# Reshaping a nanobody interface against a YlxR domain protein

The target was a YlxR domain-containing protein from Chloroflexota: MYSNSQPKRPRHIPWRSCVACREGKPKHELIRLVCAADGRVEVDFSGKKAGRGAYLCYSSECWEKGLKKNRLEHALRGKIGPESWAGLLEVGRTLCSDDKGNS

The starting binder was a nanobody (VHH): EVQLVESGGGLVQAGGSLRLSCAASGFTYDNSLNYWYRQAPGKQRVVVASIGFEGSTRYSNSVKGRFTISRDNAKNTVYLQMNSLKPEDTAVYYCARLESVNFNIKSHWGQGTQVTVSS

All structures and binding changes described here were predicted by computation, and none was observed in an experiment. Residues are numbered sequentially along each chain, without an antibody numbering scheme.

The site joined a target strand and loop, running from R40 to K49, with a helix bearing G87, V91, T94 and L95. In the starting design, binder N31 and S100 hydrogen-bonded to the strand and loop region, while binder F103 lay against the strand. Binder L33 and L98 each reached both target F45 and L95, and binder Y35 and I105 rested on the helix. Each mutant was built from the best design so far, called the reference, and compared with it.

## CDR1 and the target loop

Against the target, the mutant carrying N31→Y and Y35→E was predicted to perform far worse than the reference. Binder N31 had hydrogen-bonded to the backbone of target V43, F45 and S46, and binder Y35 had covered target T94 and L95. The mutant could not be placed reliably, so its contacts were unknown. A bulky ring in a polar niche or a charge beside a leucine could each have been responsible.

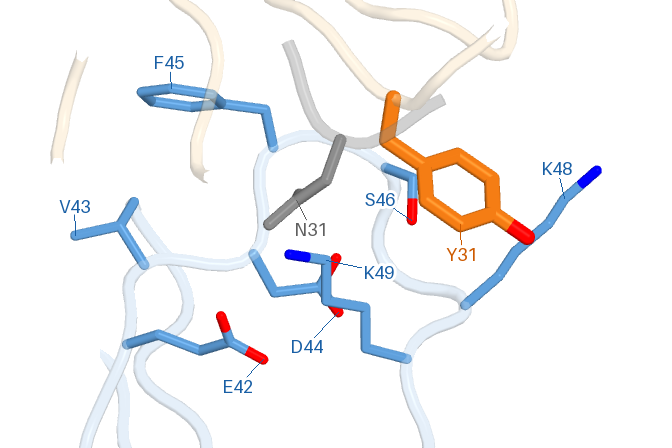
N31→Y near target V43, F45 and S46, with the old side chain in gray, the new one in orange and target residues in blue. These views use one predicted model apiece and draw its polar contacts as dashes; the text counts only contacts that most of the models share.

With N31→T and I105→L present, the binder's modelled hold loosened sharply, and again no trustworthy pose emerged. Threonine is polar, but it is shorter than asparagine and may have failed to reach the target backbone. The other mutation reshaped a side chain that had sat against target G87 and V91, so the blame could not be assigned. The starting design remained the reference.

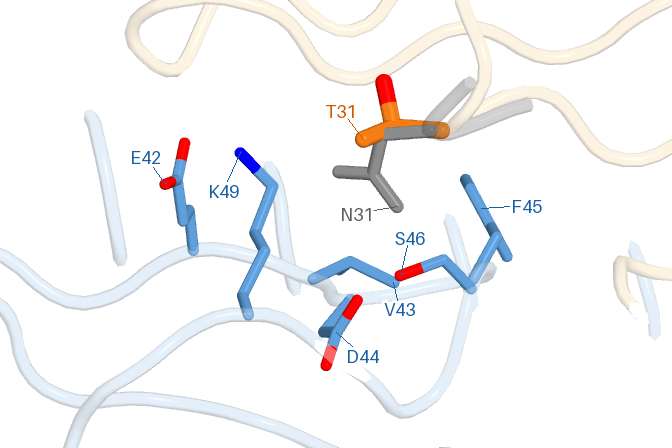
N31→T beside the target stretch from E42 to S46.

## Around target Y58 and F45

With R58→H, predicted affinity increased, and this mutant became the reference. Both the old arginine and the new histidine in CDR2 lay against the target's own Y58. A compact, largely neutral ring may have suited that aromatic neighbor better than a long, charged chain. The gain came even though binder S100 lost its hydrogen bond to the backbone of target V43.

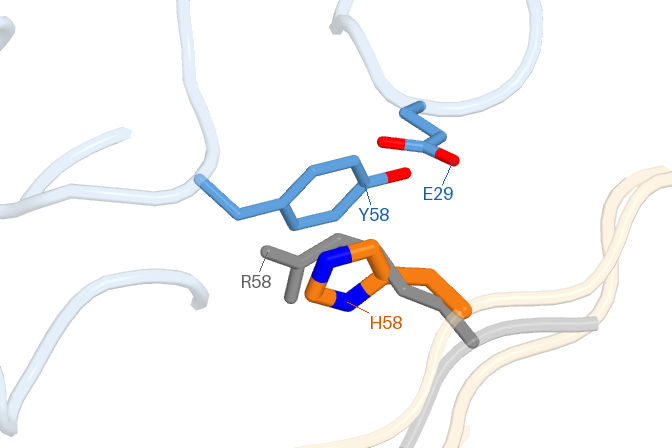
Binder R58→H with target E29 and Y58.

L33→F was computed to be unfavorable and was dropped. The phenylalanine kept the leucine's contacts with target F45 and L95 and also reached target Y58, while binder F53 came against target S46. These added contacts did not explain the decline, although a rigid ring may have fitted this spot less comfortably than a smaller aliphatic chain.

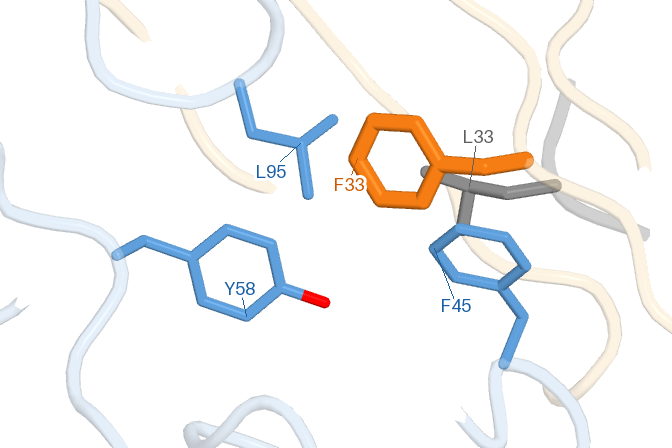
L33→F among target F45, Y58 and L95.

The predicted effect of F53→Y with L98→F was detrimental, and neither was kept. Binder Y53 met target S46, and binder F98 added target T94 to the leucine's partners, F45 and L95. The whole binder shifted: its Y35 and Y37 gained hydrogen bonds to the helix backbone, but N31 lost its bond to target V43, Y35 slipped off target T94, and I105 left target G87. Extra bulk may have displaced a better arrangement.

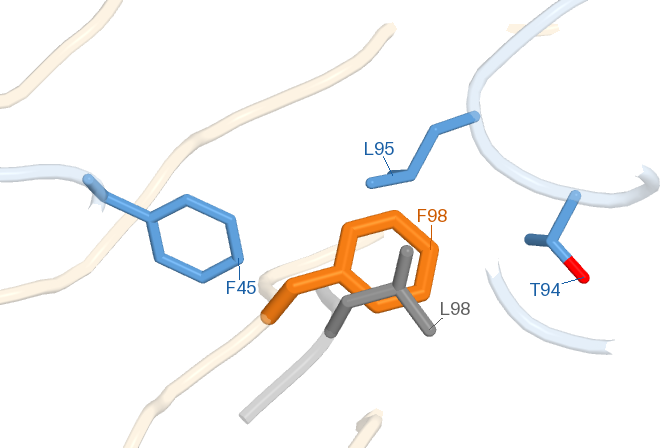
L98→F with target F45, T94 and L95.

## CDR3 and the polar contacts

The V101→P form performed worse than the reference in the model and was set aside. Neither residue made a lasting contact with the target, so contacts offered no explanation. Proline restricts the backbone and removes an amide hydrogen, which may have disturbed CDR3 between the contacting binder residues S100 and F103.

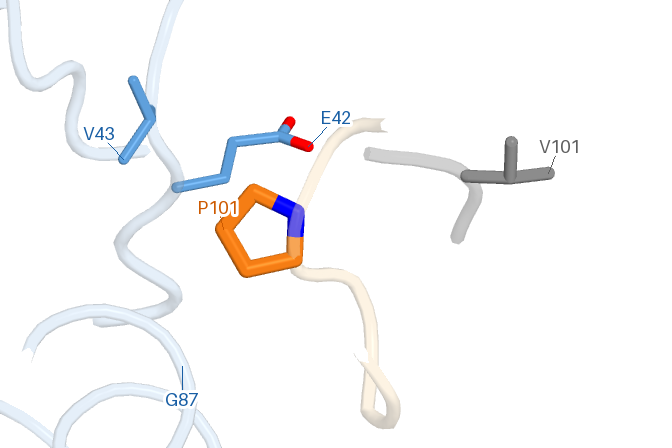
V101→P near target E42, V43 and G87, with the old binder laid onto the new pose.

When S50→D and S107→R were present, the binder's predicted hold stayed about the same. Both serines had only grazed the target. Binder D50 now hydrogen-bonded to target Y58, and binder R107 formed a salt bridge with target E90. Charged groups must shed water to pair up, a cost that may have cancelled the benefit. The reference was unchanged.

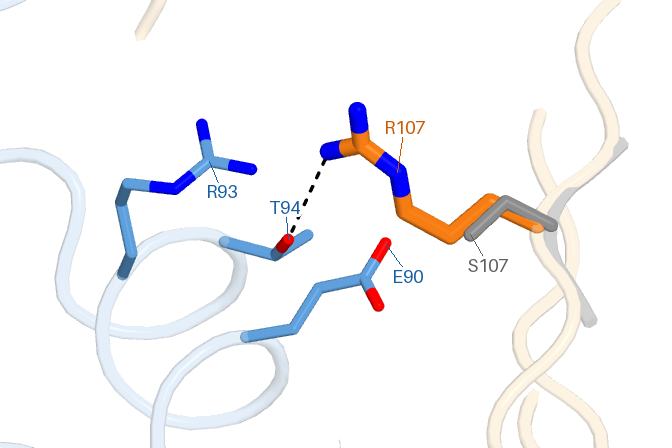
S107→R beside target E90, R93 and T94.

With N31→L alone, computed affinity fell steeply, and no dependable pose was found. Leucine is close to asparagine in size but lacks the side-chain amide that had bonded to the backbone of target V43, F45 and S46. This rejected mutant isolated position 31. Together with the tyrosine and threonine mutants, it suggested that the loop needed hydrogen-bonding groups with asparagine's particular reach.

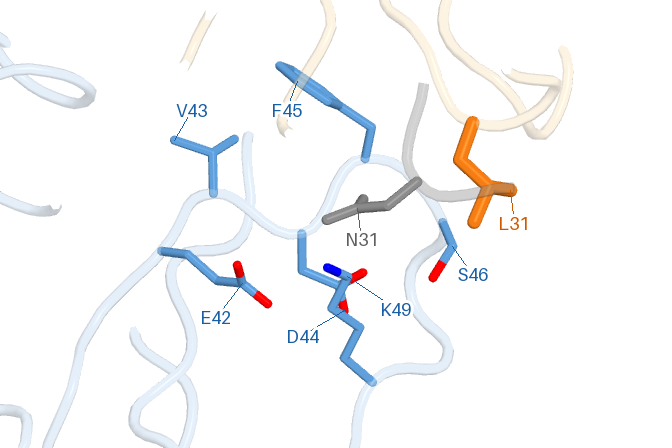
N31→L near target V43, F45, S46 and K49.

## The hydrophobic patch and the strand

The pairing of L33→I and F103→Y was predicted to be favorable, and both were carried into the new reference. Binder I33 still touched target F45 and L95. Binder Y103 stayed on target R40, V41 and E42 but gave up A36, and binder I105 gained contact with target E90. A better aliphatic fit or a more polar ring beside charged residues might have helped, but the two mutations were not tested separately.

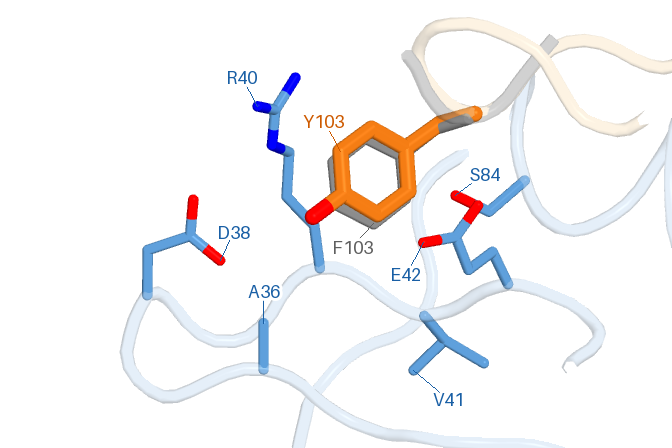
F103→Y with target A36, R40, V41 and E42.

## The CDR2 loop

The effect of S56→G on modelled binding was neutral, so the serine stayed. Removing the side chain left only a faint contact with target H28. Elsewhere, binder F53 gained target S46 and binder I105 lost target E90. The contact with H28 therefore seemed to contribute little.

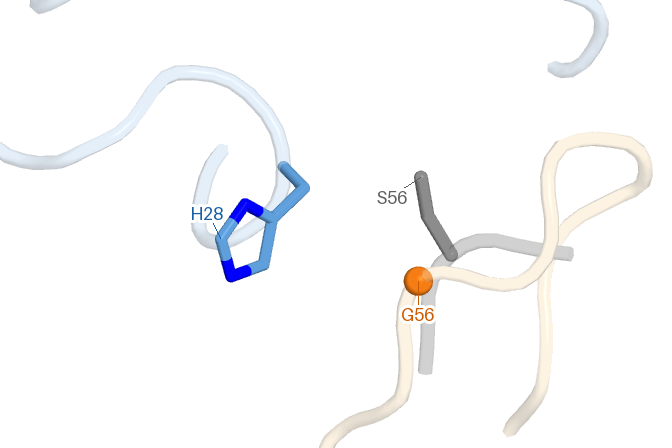
S56→G next to target H28.

The mutant combining F53→N and E54→S was predicted to outperform the reference, and it took its place. Binder position 53 kept its backbone-to-backbone hydrogen bond with target F45. Binder S54 touched target S46, as the glutamate had, and added a main-chain bond of its own to F45. Smaller, uncharged side chains may have let the two backbones settle together, though neither mutation could be credited alone.

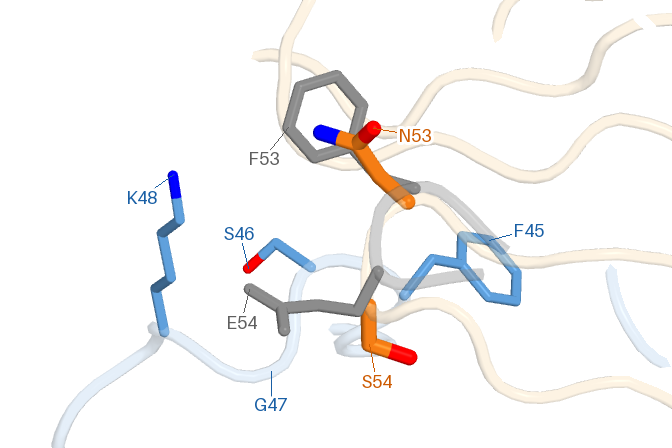
F53→N and E54→S along target F45, S46, G47 and K48.

## Facing the helix and the strand

Once S32→P and L98→I were introduced, the predicted hold weakened drastically, and the pair was discarded. Binder S32 had only brushed target F45, while binder L98 in this reference lay against target V91, T94 and L95. The mutant had no reliable placement. Proline could have distorted CDR1 right beside N31, or isoleucine could have fitted the helix poorly.

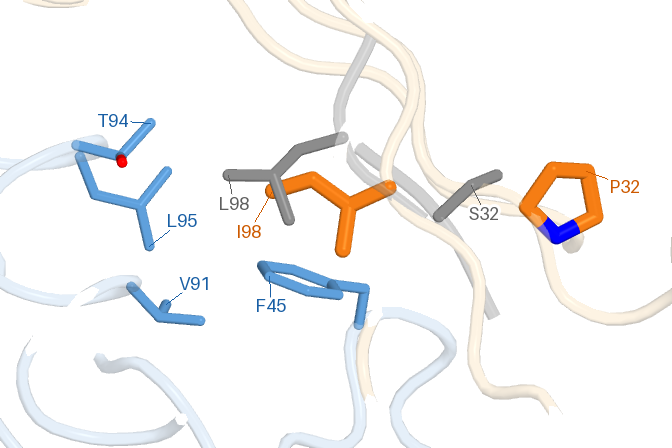
S32→P and L98→I with target F45, V91, T94 and L95.

After Y103→M, expected affinity stayed roughly where it was, and the tyrosine was retained. Methionine kept target R40 and V41 but exchanged E42 for E83 and S84, while binder N31 regained a bond to the backbone of target S46. An aromatic ring was apparently dispensable here if another sizable side chain covered the strand.

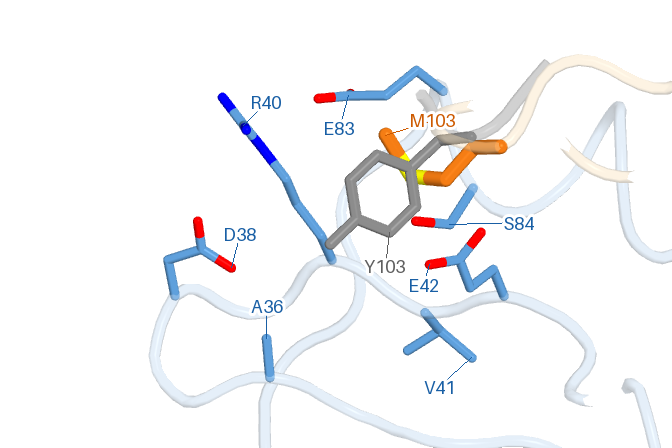
Y103→M among target R40, V41, E42, E83 and S84.

Y35→F came out as strongly unfavorable in the prediction and was rejected. Without its hydroxyl, the ring left target L95 and scarcely reached T94. Binder I33 also lost target L95, and a new bond from binder Y37 to the backbone of target T94 did not compensate. The hydroxyl had shown no hydrogen bond to the target in the reference, so it may have acted by positioning the ring and its neighbors.

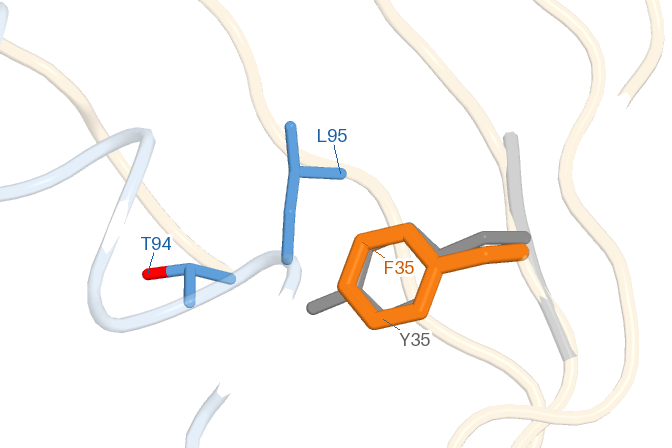
Y35→F beside target T94 and L95.

The computed effect of L98→I on its own was neutral, and the leucine stayed. Isoleucine kept target T94 and L95 and traded V91 for F45, apparently an even exchange of hydrophobic partners. Because the same reference had suffered badly from S32→P with L98→I, this result pointed to the proline, alone or in combination, as the cause of that loss.

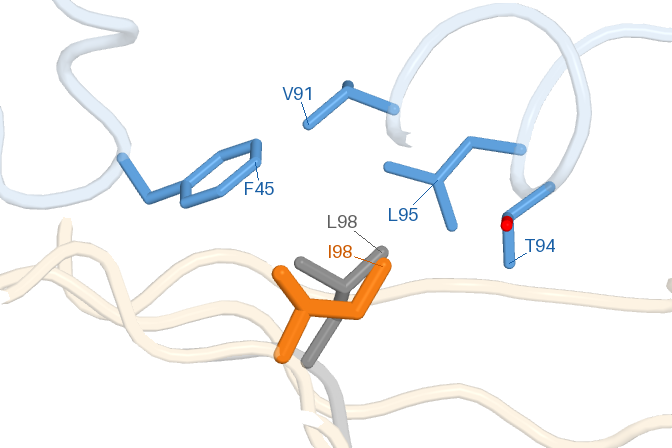
L98→I among target F45, V91, T94 and L95.

The form bearing L98→V and N102→W fared far worse than the reference in the model and was dropped. The shorter valine lost the helix and touched only target F45. Binder W102, unlike the asparagine, reached target R40 and bonded through its backbone to target E42. However, binder S100 lost its bond to E42, and binder Y103 left target V41 and E42 for E83. Either the loss of helix contact or the rearranged CDR3 could have done the damage.

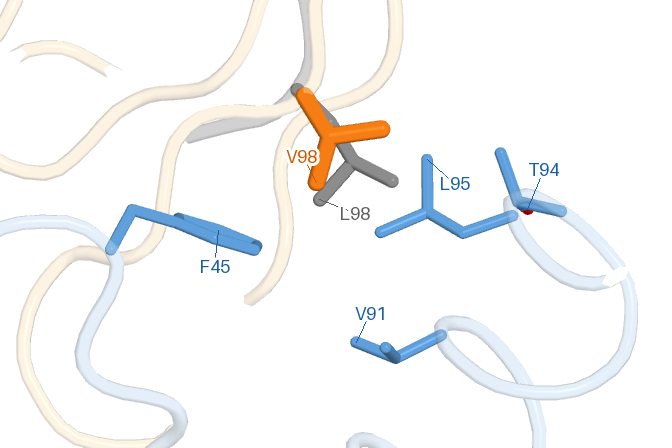
L98→V with target F45, V91, T94 and L95.

## Along the strand and loop

With N53→Y and Y103→F in place, the binder's modelled grip held about steady, and the reference stood. Binder Y53 preserved the main-chain bond to target F45 and added contact with S46, while binder F103 recovered target A36. Both positions seemed tolerant, although opposing effects could have cancelled.

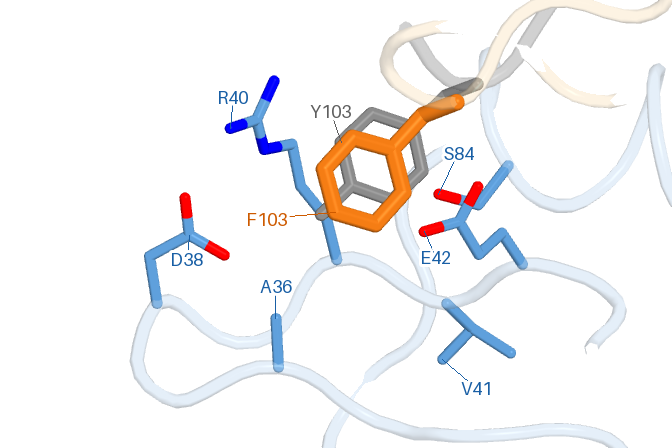
Y103→F near target A36, R40, V41 and E42.

Following D30→A and S100→T, predicted affinity decreased, so neither was adopted. Alanine removed the salt bridge between binder D30 and target K48. Threonine, despite having a hydroxyl, did not reproduce the serine's hydrogen bond to target E42 and only skimmed E42, V43 and F45. Either lost polar interaction could have accounted for the decline.

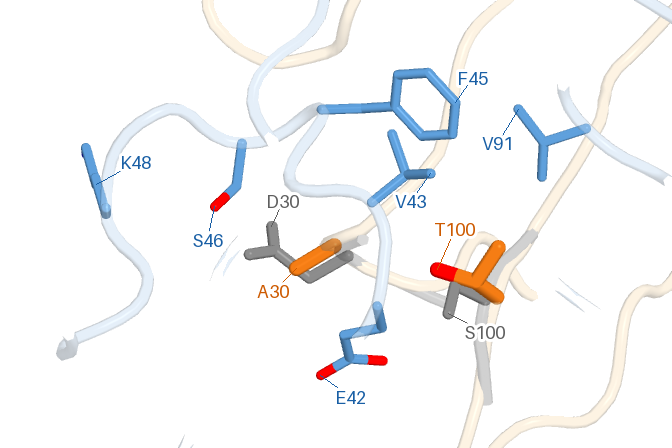
D30→A and S100→T with target E42, V43, F45, S46 and K48.

G52→S together with S107→P made no appreciable difference to predicted binding and was not carried forward. The old residues had only lightly touched target F45 and E90, respectively, and the new ones made no persistent contact. Binder N31 regained its bond to the backbone of target S46 without an evident net benefit.

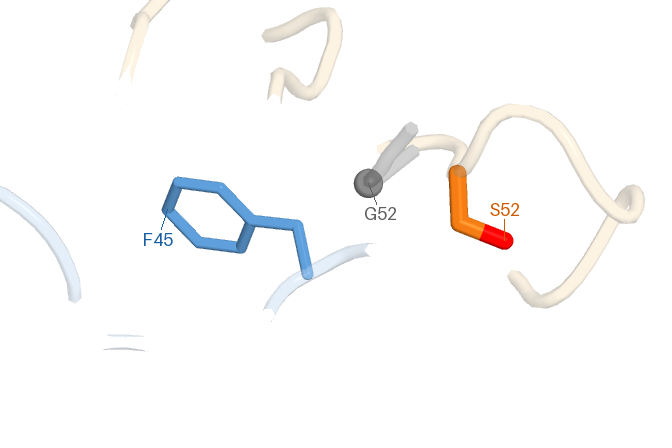
G52→S near target F45.

## The whole interface

The best design overall carried L33→I, F53→N, E54→S, R58→H and F103→Y. It was predicted to bind far better than the starting nanobody, and its interface was modelled with confidence.

Its sequence was: EVQLVESGGGLVQAGGSLRLSCAASGFTYDNSINYWYRQAPGKQRVVVASIGNSGSTHYSNSVKGRFTISRDNAKNTVYLQMNSLKPEDTAVYYCARLESVNYNIKSHWGQGTQVTVSS

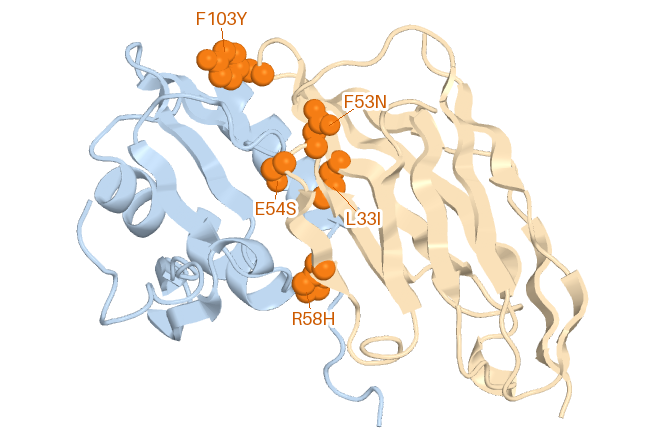
The final complex, with the target in pale blue, the binder in pale orange and the side chains that differ from the start as orange spheres.

The predictions favored a binder that met the target's strand and loop with well-placed polar groups. Asparagine at binder position 31 was the clearest requirement, bonding in the final design to target E42 and the backbone of V43 and F45. Binder D30 and S100, tested only together, were best left paired with target K48 and E42. In CDR2, the favored arrangement was N53 with S54, both bonding through their backbones to target F45, and histidine at 58 against target Y58.

On the hydrophobic surface spanning target F45 and the helix, the predictions favored tyrosine at binder position 35, hydroxyl included, and leucine or isoleucine at 33 and 98. Binder position 103 accepted tyrosine, phenylalanine or methionine over the strand.

The changes to avoid were replacing binder N31 or Y35, and placing phenylalanine at 33 or proline at 101 and probably 32. Phenylalanine and valine at 98 were also suspect, though each appeared only alongside another mutation. Added contacts, even a new salt bridge, did not by themselves improve predicted binding.